# Mutation series of a minibinder against a Thermus helix-hairpin-helix protein

The starting design was an 88-residue minibinder modelled against a helix-hairpin-helix DNA-binding motif class 1 domain-containing protein from Thermus.

Target sequence: MVLWLLAVLLAGGAALYPKLAPRPLEVEVLYRREAQEEVTGPLSLNQASLEELERLPGIGPTLARRIVENRPYQRVEDLLRVRGIGPATLERLRPYVRP

Starting design: SEEERKLREFFRELMITALVSFSEKKAEEVINEYAEKNGVKIEYKSDFQKYPDERLASFILKIGDRRVLVNGEYDINKNKITYVVIEQ

Predicted starting complex, target first:
Amino acid sequence: MVLWLLAVLLAGGAALYPKLAPRPLEVEVLYRREAQEEVTGPLSLNQASLEELERLPGIGPTLARRIVENRPYQRVEDLLRVRGIGPATLERLRPYVRP
Amino acid sequence: SEEERKLREFFRELMITALVSFSEKKAEEVINEYAEKNGVKIEYKSDFQKYPDERLASFILKIGDRRVLVNGEYDINKNKITYVVIEQ
């Protein structure tokens, strides 16, 4: 009897506070292999399309959009102001990009 | 293959650990544990960035002869991690 009432109270508590129950963690991954021919010429940070930017190493849809949003760039190092691009990512991108 | 599956599980564990705990130390522990368990040398560089609404972590890894870029973001409000694994 008491265990049944405790189970009802616990279930009722969860129902009363749905905003406090955390959403289950969602995890999404995209796997890519970098093609060797991607090194043929630097991509313009100021003129490249979103699709072209997404092909850069380490650049997904979110970072590509942020690169466009922070235009214009005078130097490759200006990428550091883009949220999500740090020194390690900049050095990886350096051979593939130009202003 | 079994090696590819173990690598995929490693990247997942690394990203969840790095972004949820937001601890370079805990992320390094995940890397070192994989390296020891599988008998491989891992060299890496990482960037961690924290904002009120999201967390970002990126890794440039050399796992034996493999070179891999892993960039992840954690949307705190949605409780969602999205990451990209790019093998060179």

The binder's fourth strand paired, backbone to backbone, with the target segment from Glu26 to Glu34, and its first helix lay against target Val27 and Tyr31. The other three strands faced the target's loops and helices around Pro57 to Arg66 and Arg83 to Arg92.

All structures, and all effects of mutations on binding, were computed rather than measured. Each step was made from and compared with the current lead, the best design up to that point.

## Step 1: Y51E and Y74I

Together, Y51E and Y74I were predicted to weaken binding, and the starting design remained the lead. In the binder's first strand, Tyr51 had rested against target Arg83, while Tyr74 in the third had only grazed target Leu25. The mutant could not be placed reliably on the target, and neither mutation could be singled out.

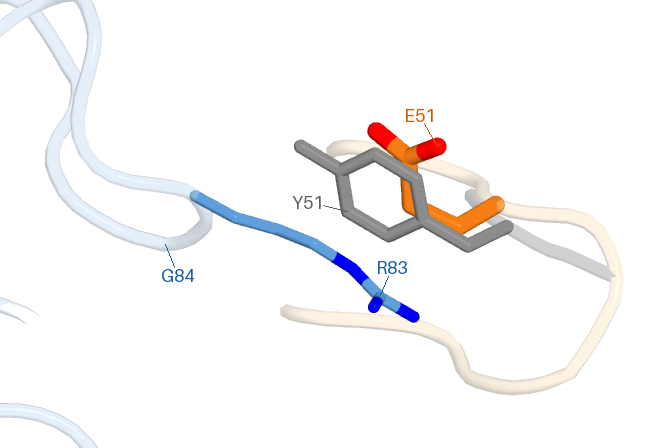
Y51E near target Arg83 and Gly84, with the old side chain in gray, the new one in orange and target residues in blue. Here and below, any dashes link polar atoms that lie close in one sampled model; some don't hold up in repeat predictions, and the text doesn't count them.

## Step 2: I81W

The I81W mutation lowered predicted affinity and was dropped. Ile81, in the binder's pairing strand, had contacted target Leu25 and Val27 and formed backbone hydrogen bonds with Glu26 and Glu28. No dependable model of the mutant complex emerged, but the bulky indole may have fitted poorly beside the paired strands.

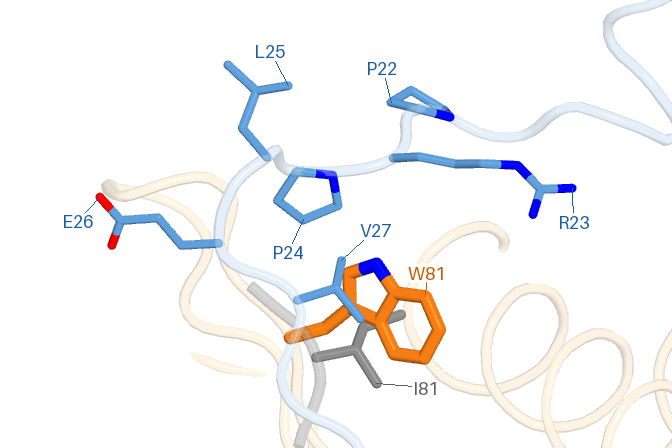
I81W beside target residues Pro22 to Val27.

## Step 3: E73I

E73I was predicted to strengthen binding and entered the lead. Glu73, in the binder's third strand, had hydrogen-bonded to target Thr62, whereas isoleucine lay against both Thr62 and Leu63. This helical patch probably suited a nonpolar side chain, which can cover it without the cost of stripping water from a charge.

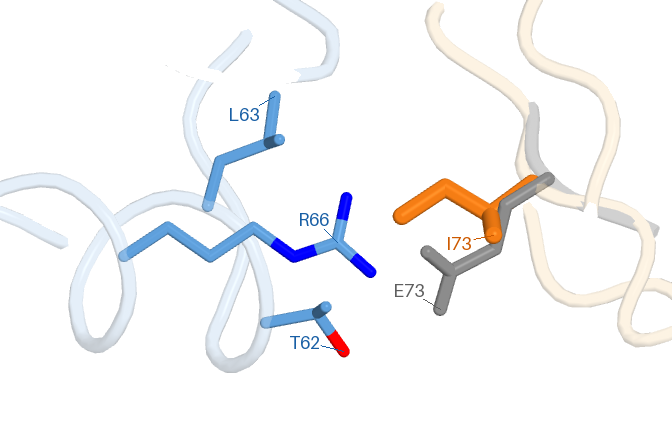
E73I with target Thr62, Leu63 and Arg66.

## Step 4: I86D

With I86D, predicted affinity was far higher, and the variant became the current lead. Ile86, in the binder's fourth strand, had touched target Arg32, Glu34, Pro57 and Gly58. Aspartate stayed against Pro57 and formed a salt bridge with Arg32, while binder Leu69 and Val84 gained contact with target Gly58. Giving the arginine an oppositely charged partner was the likeliest source of the gain.

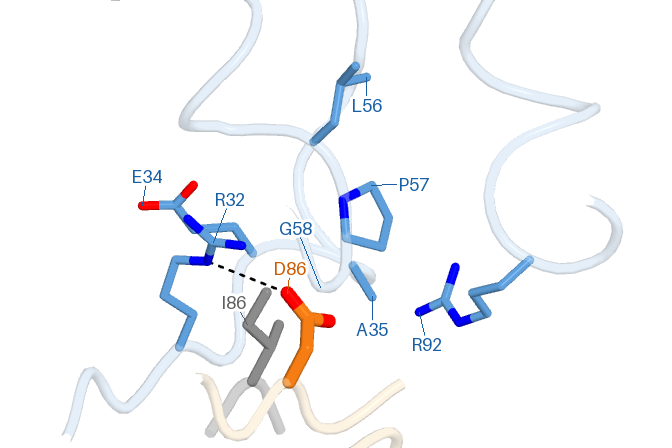
I86D among target residues including Arg32, Glu34, Pro57 and Gly58.

## Step 5: N79W

N79W left predicted binding essentially unchanged and was not kept. Asn79, in the binder's fourth strand, had hydrogen-bonded to the backbone of target Arg23 and touched Leu25. Tryptophan leaned on Arg23 instead and preserved the backbone pairing with target Glu26, while binder Tyr74 settled against Leu25. The exchanges appeared to balance.

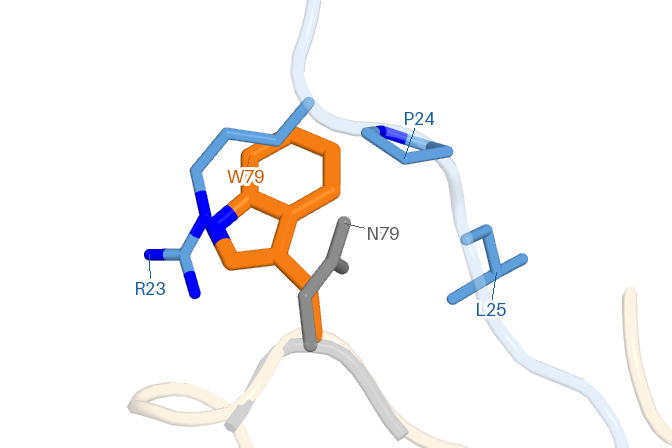
N79W next to target Arg23, Pro24 and Leu25.

## Step 6: L56A and L69F

The pair L56A and L69F was predicted to stabilize the complex, and both were carried forward. Shortening binder Leu56, in the second strand, nearly removed its contact with target Gly84. In the third strand, Phe69 retained the leucine's contacts with target Pro57, Gly58 and Arg92 and also reached Thr89. The ring's broader coverage was a plausible cause, although this step alone did not separate the mutations.

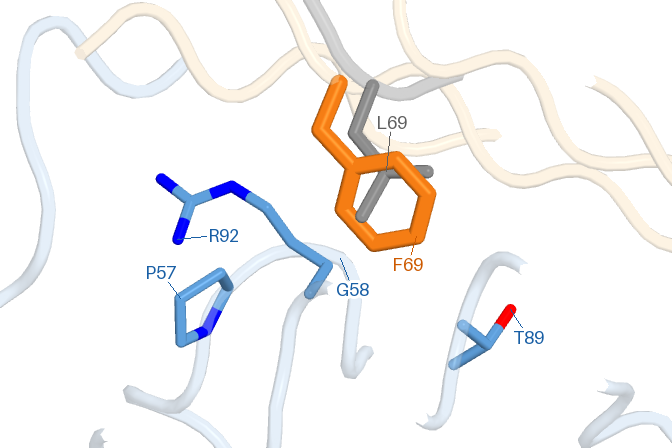
L69F with target Pro57, Gly58, Thr89 and Arg92.

## Step 7: S58A

The S58A variant ranked about level with the current lead, which stayed in place. Ser58, in the binder's second strand, had hydrogen-bonded to target Thr89, which alanine scarcely reached. The bond seemed to add little, as is common when water can satisfy the same groups.

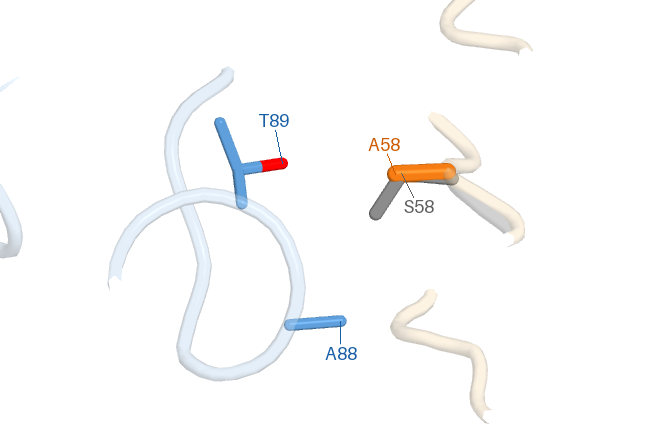
S58A near target Ala88 and Thr89.

## Step 8: Q49N and E87Y

Predicted affinity fell with Q49N and E87Y, and neither was retained. Gln49, in the binder's first strand, had hydrogen-bonded to the backbone of target Gly84 and Ile85; the shorter asparagine merely brushed Gly86. In the fourth strand, Tyr87 gained contact with target Tyr31 but lost the glutamate's salt bridge to Arg33 and backbone pairing with Glu34. Either set of losses could have been responsible.

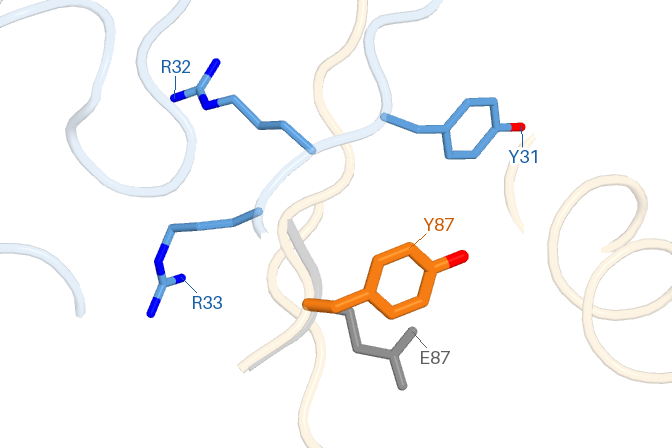
E87Y beside target Tyr31, Arg32 and Arg33.

## Step 9: A56L and S58A

Combining A56L with S58A made no appreciable difference to predicted affinity, and the lead was unchanged. Binder Leu56 regained its contact with target Gly84, and Ala58 again lacked the hydrogen bond to target Thr89. Because S58A alone had been neutral, leucine and alanine appeared interchangeable at position 56, pointing to Phe69 as the source of the gain in step 6.

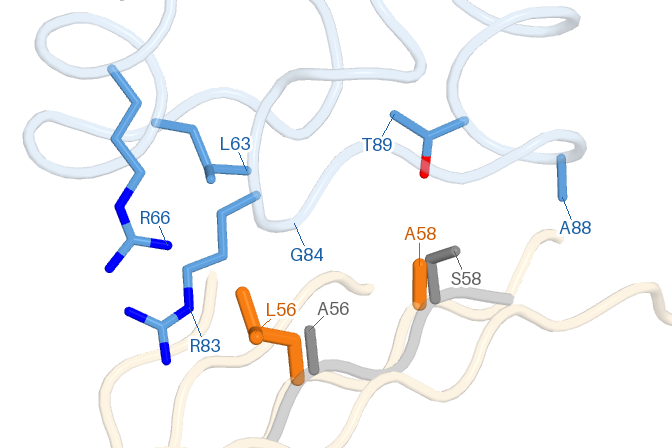
A56L and S58A with target residues including Arg83, Gly84, Ala88 and Thr89.

## Step 10: R12M

R12M was predicted to neither strengthen nor weaken binding and was set aside. Arg12, in the binder's first helix, had lain against target Val27, while methionine made only glancing contact. That packing apparently contributed little.

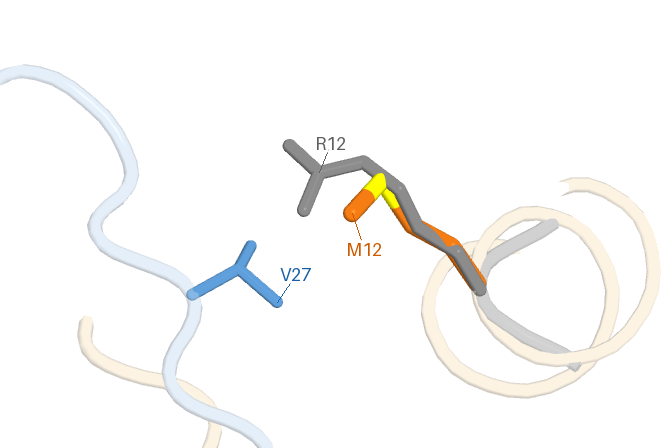
R12M near target Val27.

## Step 11: I60H and F69D

The variant carrying I60H and F69D ranked higher and became the current lead. In the binder's second strand, Ile60 had contacted only target Ala88; histidine also reached Arg92 and hydrogen-bonded to Thr89. Binder Asp69 gave up the ring's contacts with target Gly58 and Thr89 but formed a salt bridge with Arg92. Binder Asp47 also gained hydrogen bonds to Thr89. These polar interactions may have outweighed the lost packing, though neither mutation was tested alone.

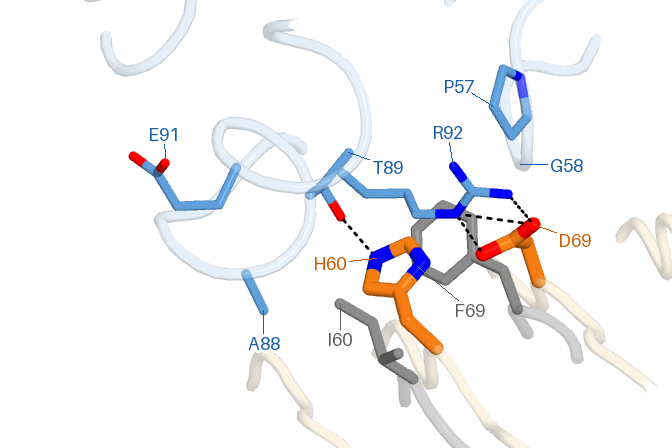
F69D and I60H with target residues including Pro57, Ala88, Thr89 and Arg92.

## Step 12: K78R

Predicted affinity held steady with K78R, which was not adopted. Lys78, in a binder loop, had hardly touched target Arg23, and the new arginine brought its positive charge close to that residue. Solvent may have screened the repulsion.

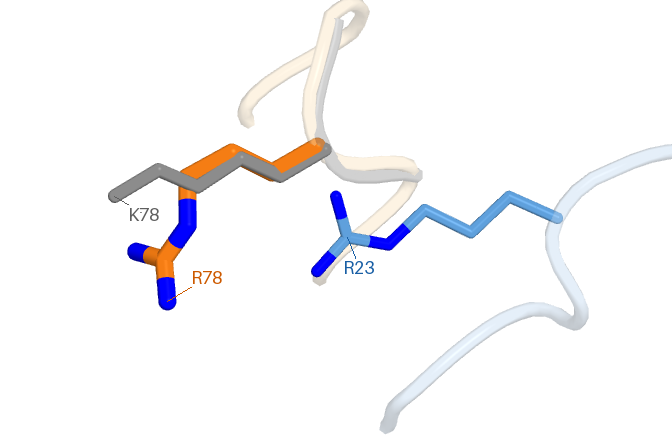
K78R beside target Arg23.

## Step 13: Q49E

Q49E preserved the predicted stability of the complex, and the lead kept glutamine. Binder Glu49 hydrogen-bonded to the backbone of target Gly84 and Gly86, in place of Gly84 and Ile85. The two side chains are similar in length, suggesting that reaching this loop mattered more than charge.

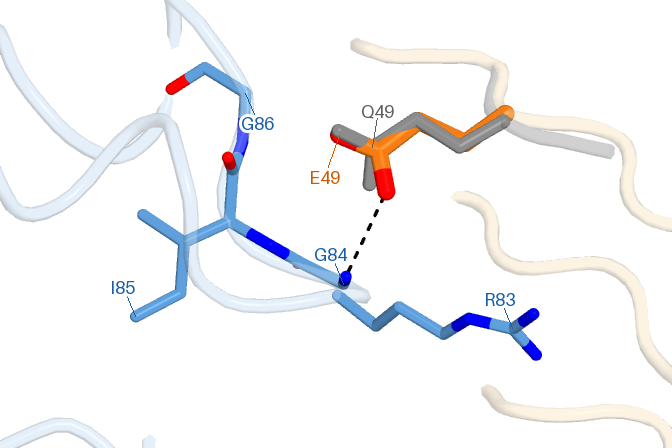
Q49E against target residues Arg83 to Gly86.

## Step 14: D69L and I81E

D69L and I81E were together predicted to destabilize the complex and were discarded. Binder Leu69 touched target Pro57, Gly58 and Arg92 but could not form the salt bridge. Binder Glu81 maintained the backbone pairing but lost the packing against target Leu25 and Val27. Both changes plausibly matched their surroundings less well, and their shares were unresolved.

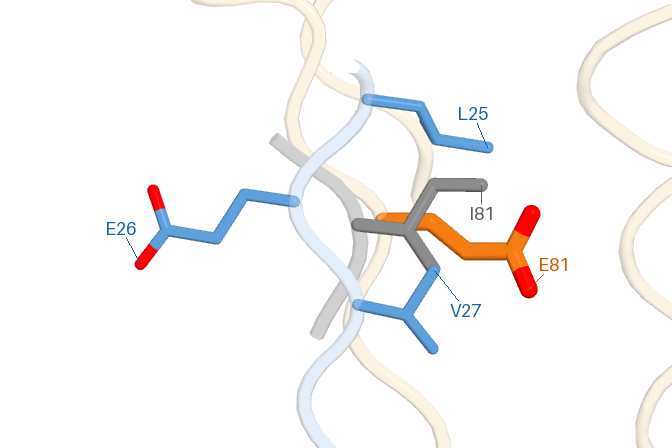
I81E with target Leu25, Glu26 and Val27.

## Step 15: I81L

The I81L variant ranked alongside the current lead without replacing it. Leucine kept the backbone pairing and the contact with target Val27, while binder Ile16 and Val20 took over the contact with target Leu25. Read with steps 2 and 14, this suggested a preference for a medium-sized aliphatic side chain.

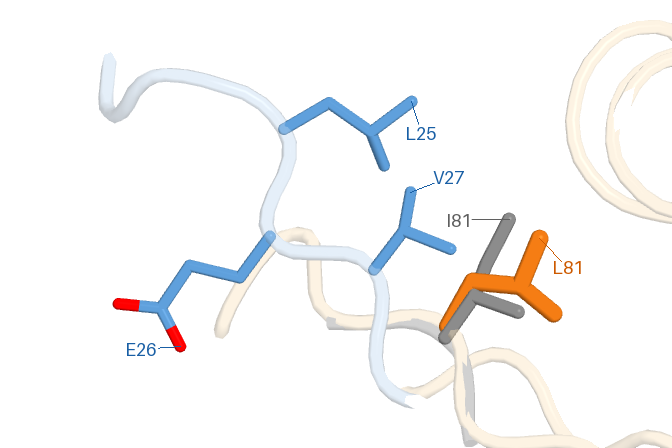
I81L with target Leu25, Glu26 and Val27.

## Step 16: D47R and N79Y

The combination of D47R and N79Y was predicted to weaken binding greatly and was rejected. Asp47, in the binder's first strand, had sat against target Gly86 to Ala88 and hydrogen-bonded to the backbone of Ala88 and Thr89. Such exposed amides at the start of a helix generally favor a carboxylate over arginine. Since binder position 79 had tolerated tryptophan, D47R was the likelier cause, but it was not isolated and the mutant's placement was uncertain.

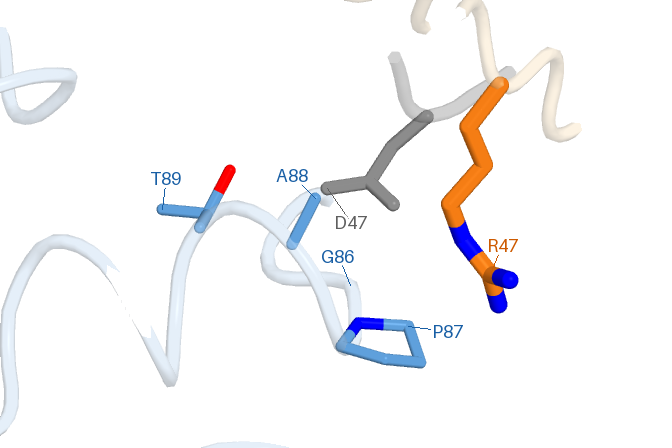
D47R near target Gly86, Pro87, Ala88 and Thr89.

## Step 17: V85A

V85A had little effect on predicted binding and was not carried forward. Like valine, alanine at this fourth-strand position touched target Tyr31 and formed backbone hydrogen bonds with Leu30 and Arg32. The contribution here probably came mostly from the main chain.

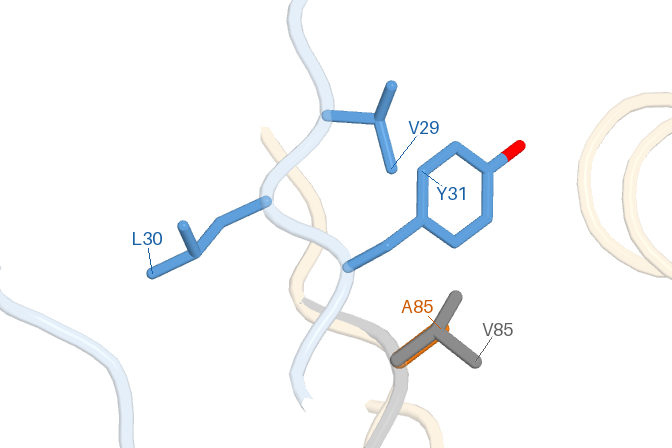
V85A beside target Val29, Leu30 and Tyr31.

## Final design: L56A, I60H, L69D, E73I and I86D

The lead from step 11 was the best overall. It ranked far higher than the starting design, and its interface was predicted with confidence.

Final sequence: SEEERKLREFFRELMITALVSFSEKKAEEVINEYAEKNGVKIEYKSDFQKYPDERAASFHLKIGDRRVDVNGIYDINKNKITYVVDEQ

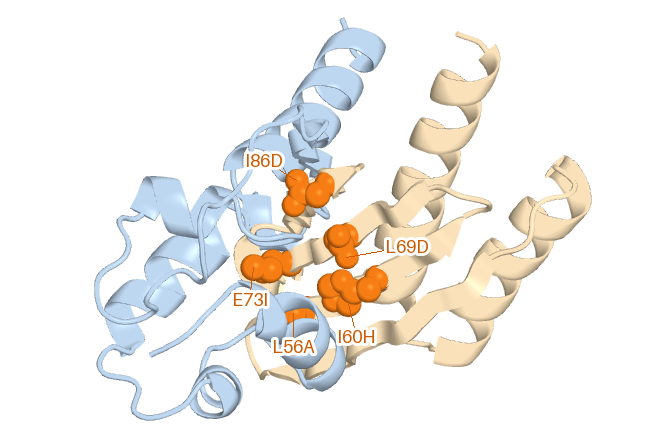
The whole final complex, with the target in pale blue, the binder in pale orange and side chains that differ from the start as orange spheres.

## What the target wants from a binder

The predictions favored a binder strand, positions 79 to 87, paired with target Glu26 to Glu34. Along it, they preferred isoleucine or leucine at 81, beside target Val27, and aspartate at 86, whose placement opposite target Arg32 brought the largest gain. On the neighboring strands they favored a nonpolar residue at 73, against target Thr62 and Leu63, and the combination of His60 and Asp69, facing target Thr89 and Arg92.

Less directly, paired mutations supported keeping binder Asp47 at the start of the target helix bearing Ala88, Glu87 opposite target Arg33, and a side chain at 49 long enough to reach the target's Gly84 backbone. Binder positions 12, 56, 58, 78, 79 and 85 each tolerated a substitution. The predictions disfavored tryptophan at 81, along with double mutants that put a charge there, reversed the charge at 47, shortened Gln49 while replacing Glu87, or removed both Tyr51 and Tyr74.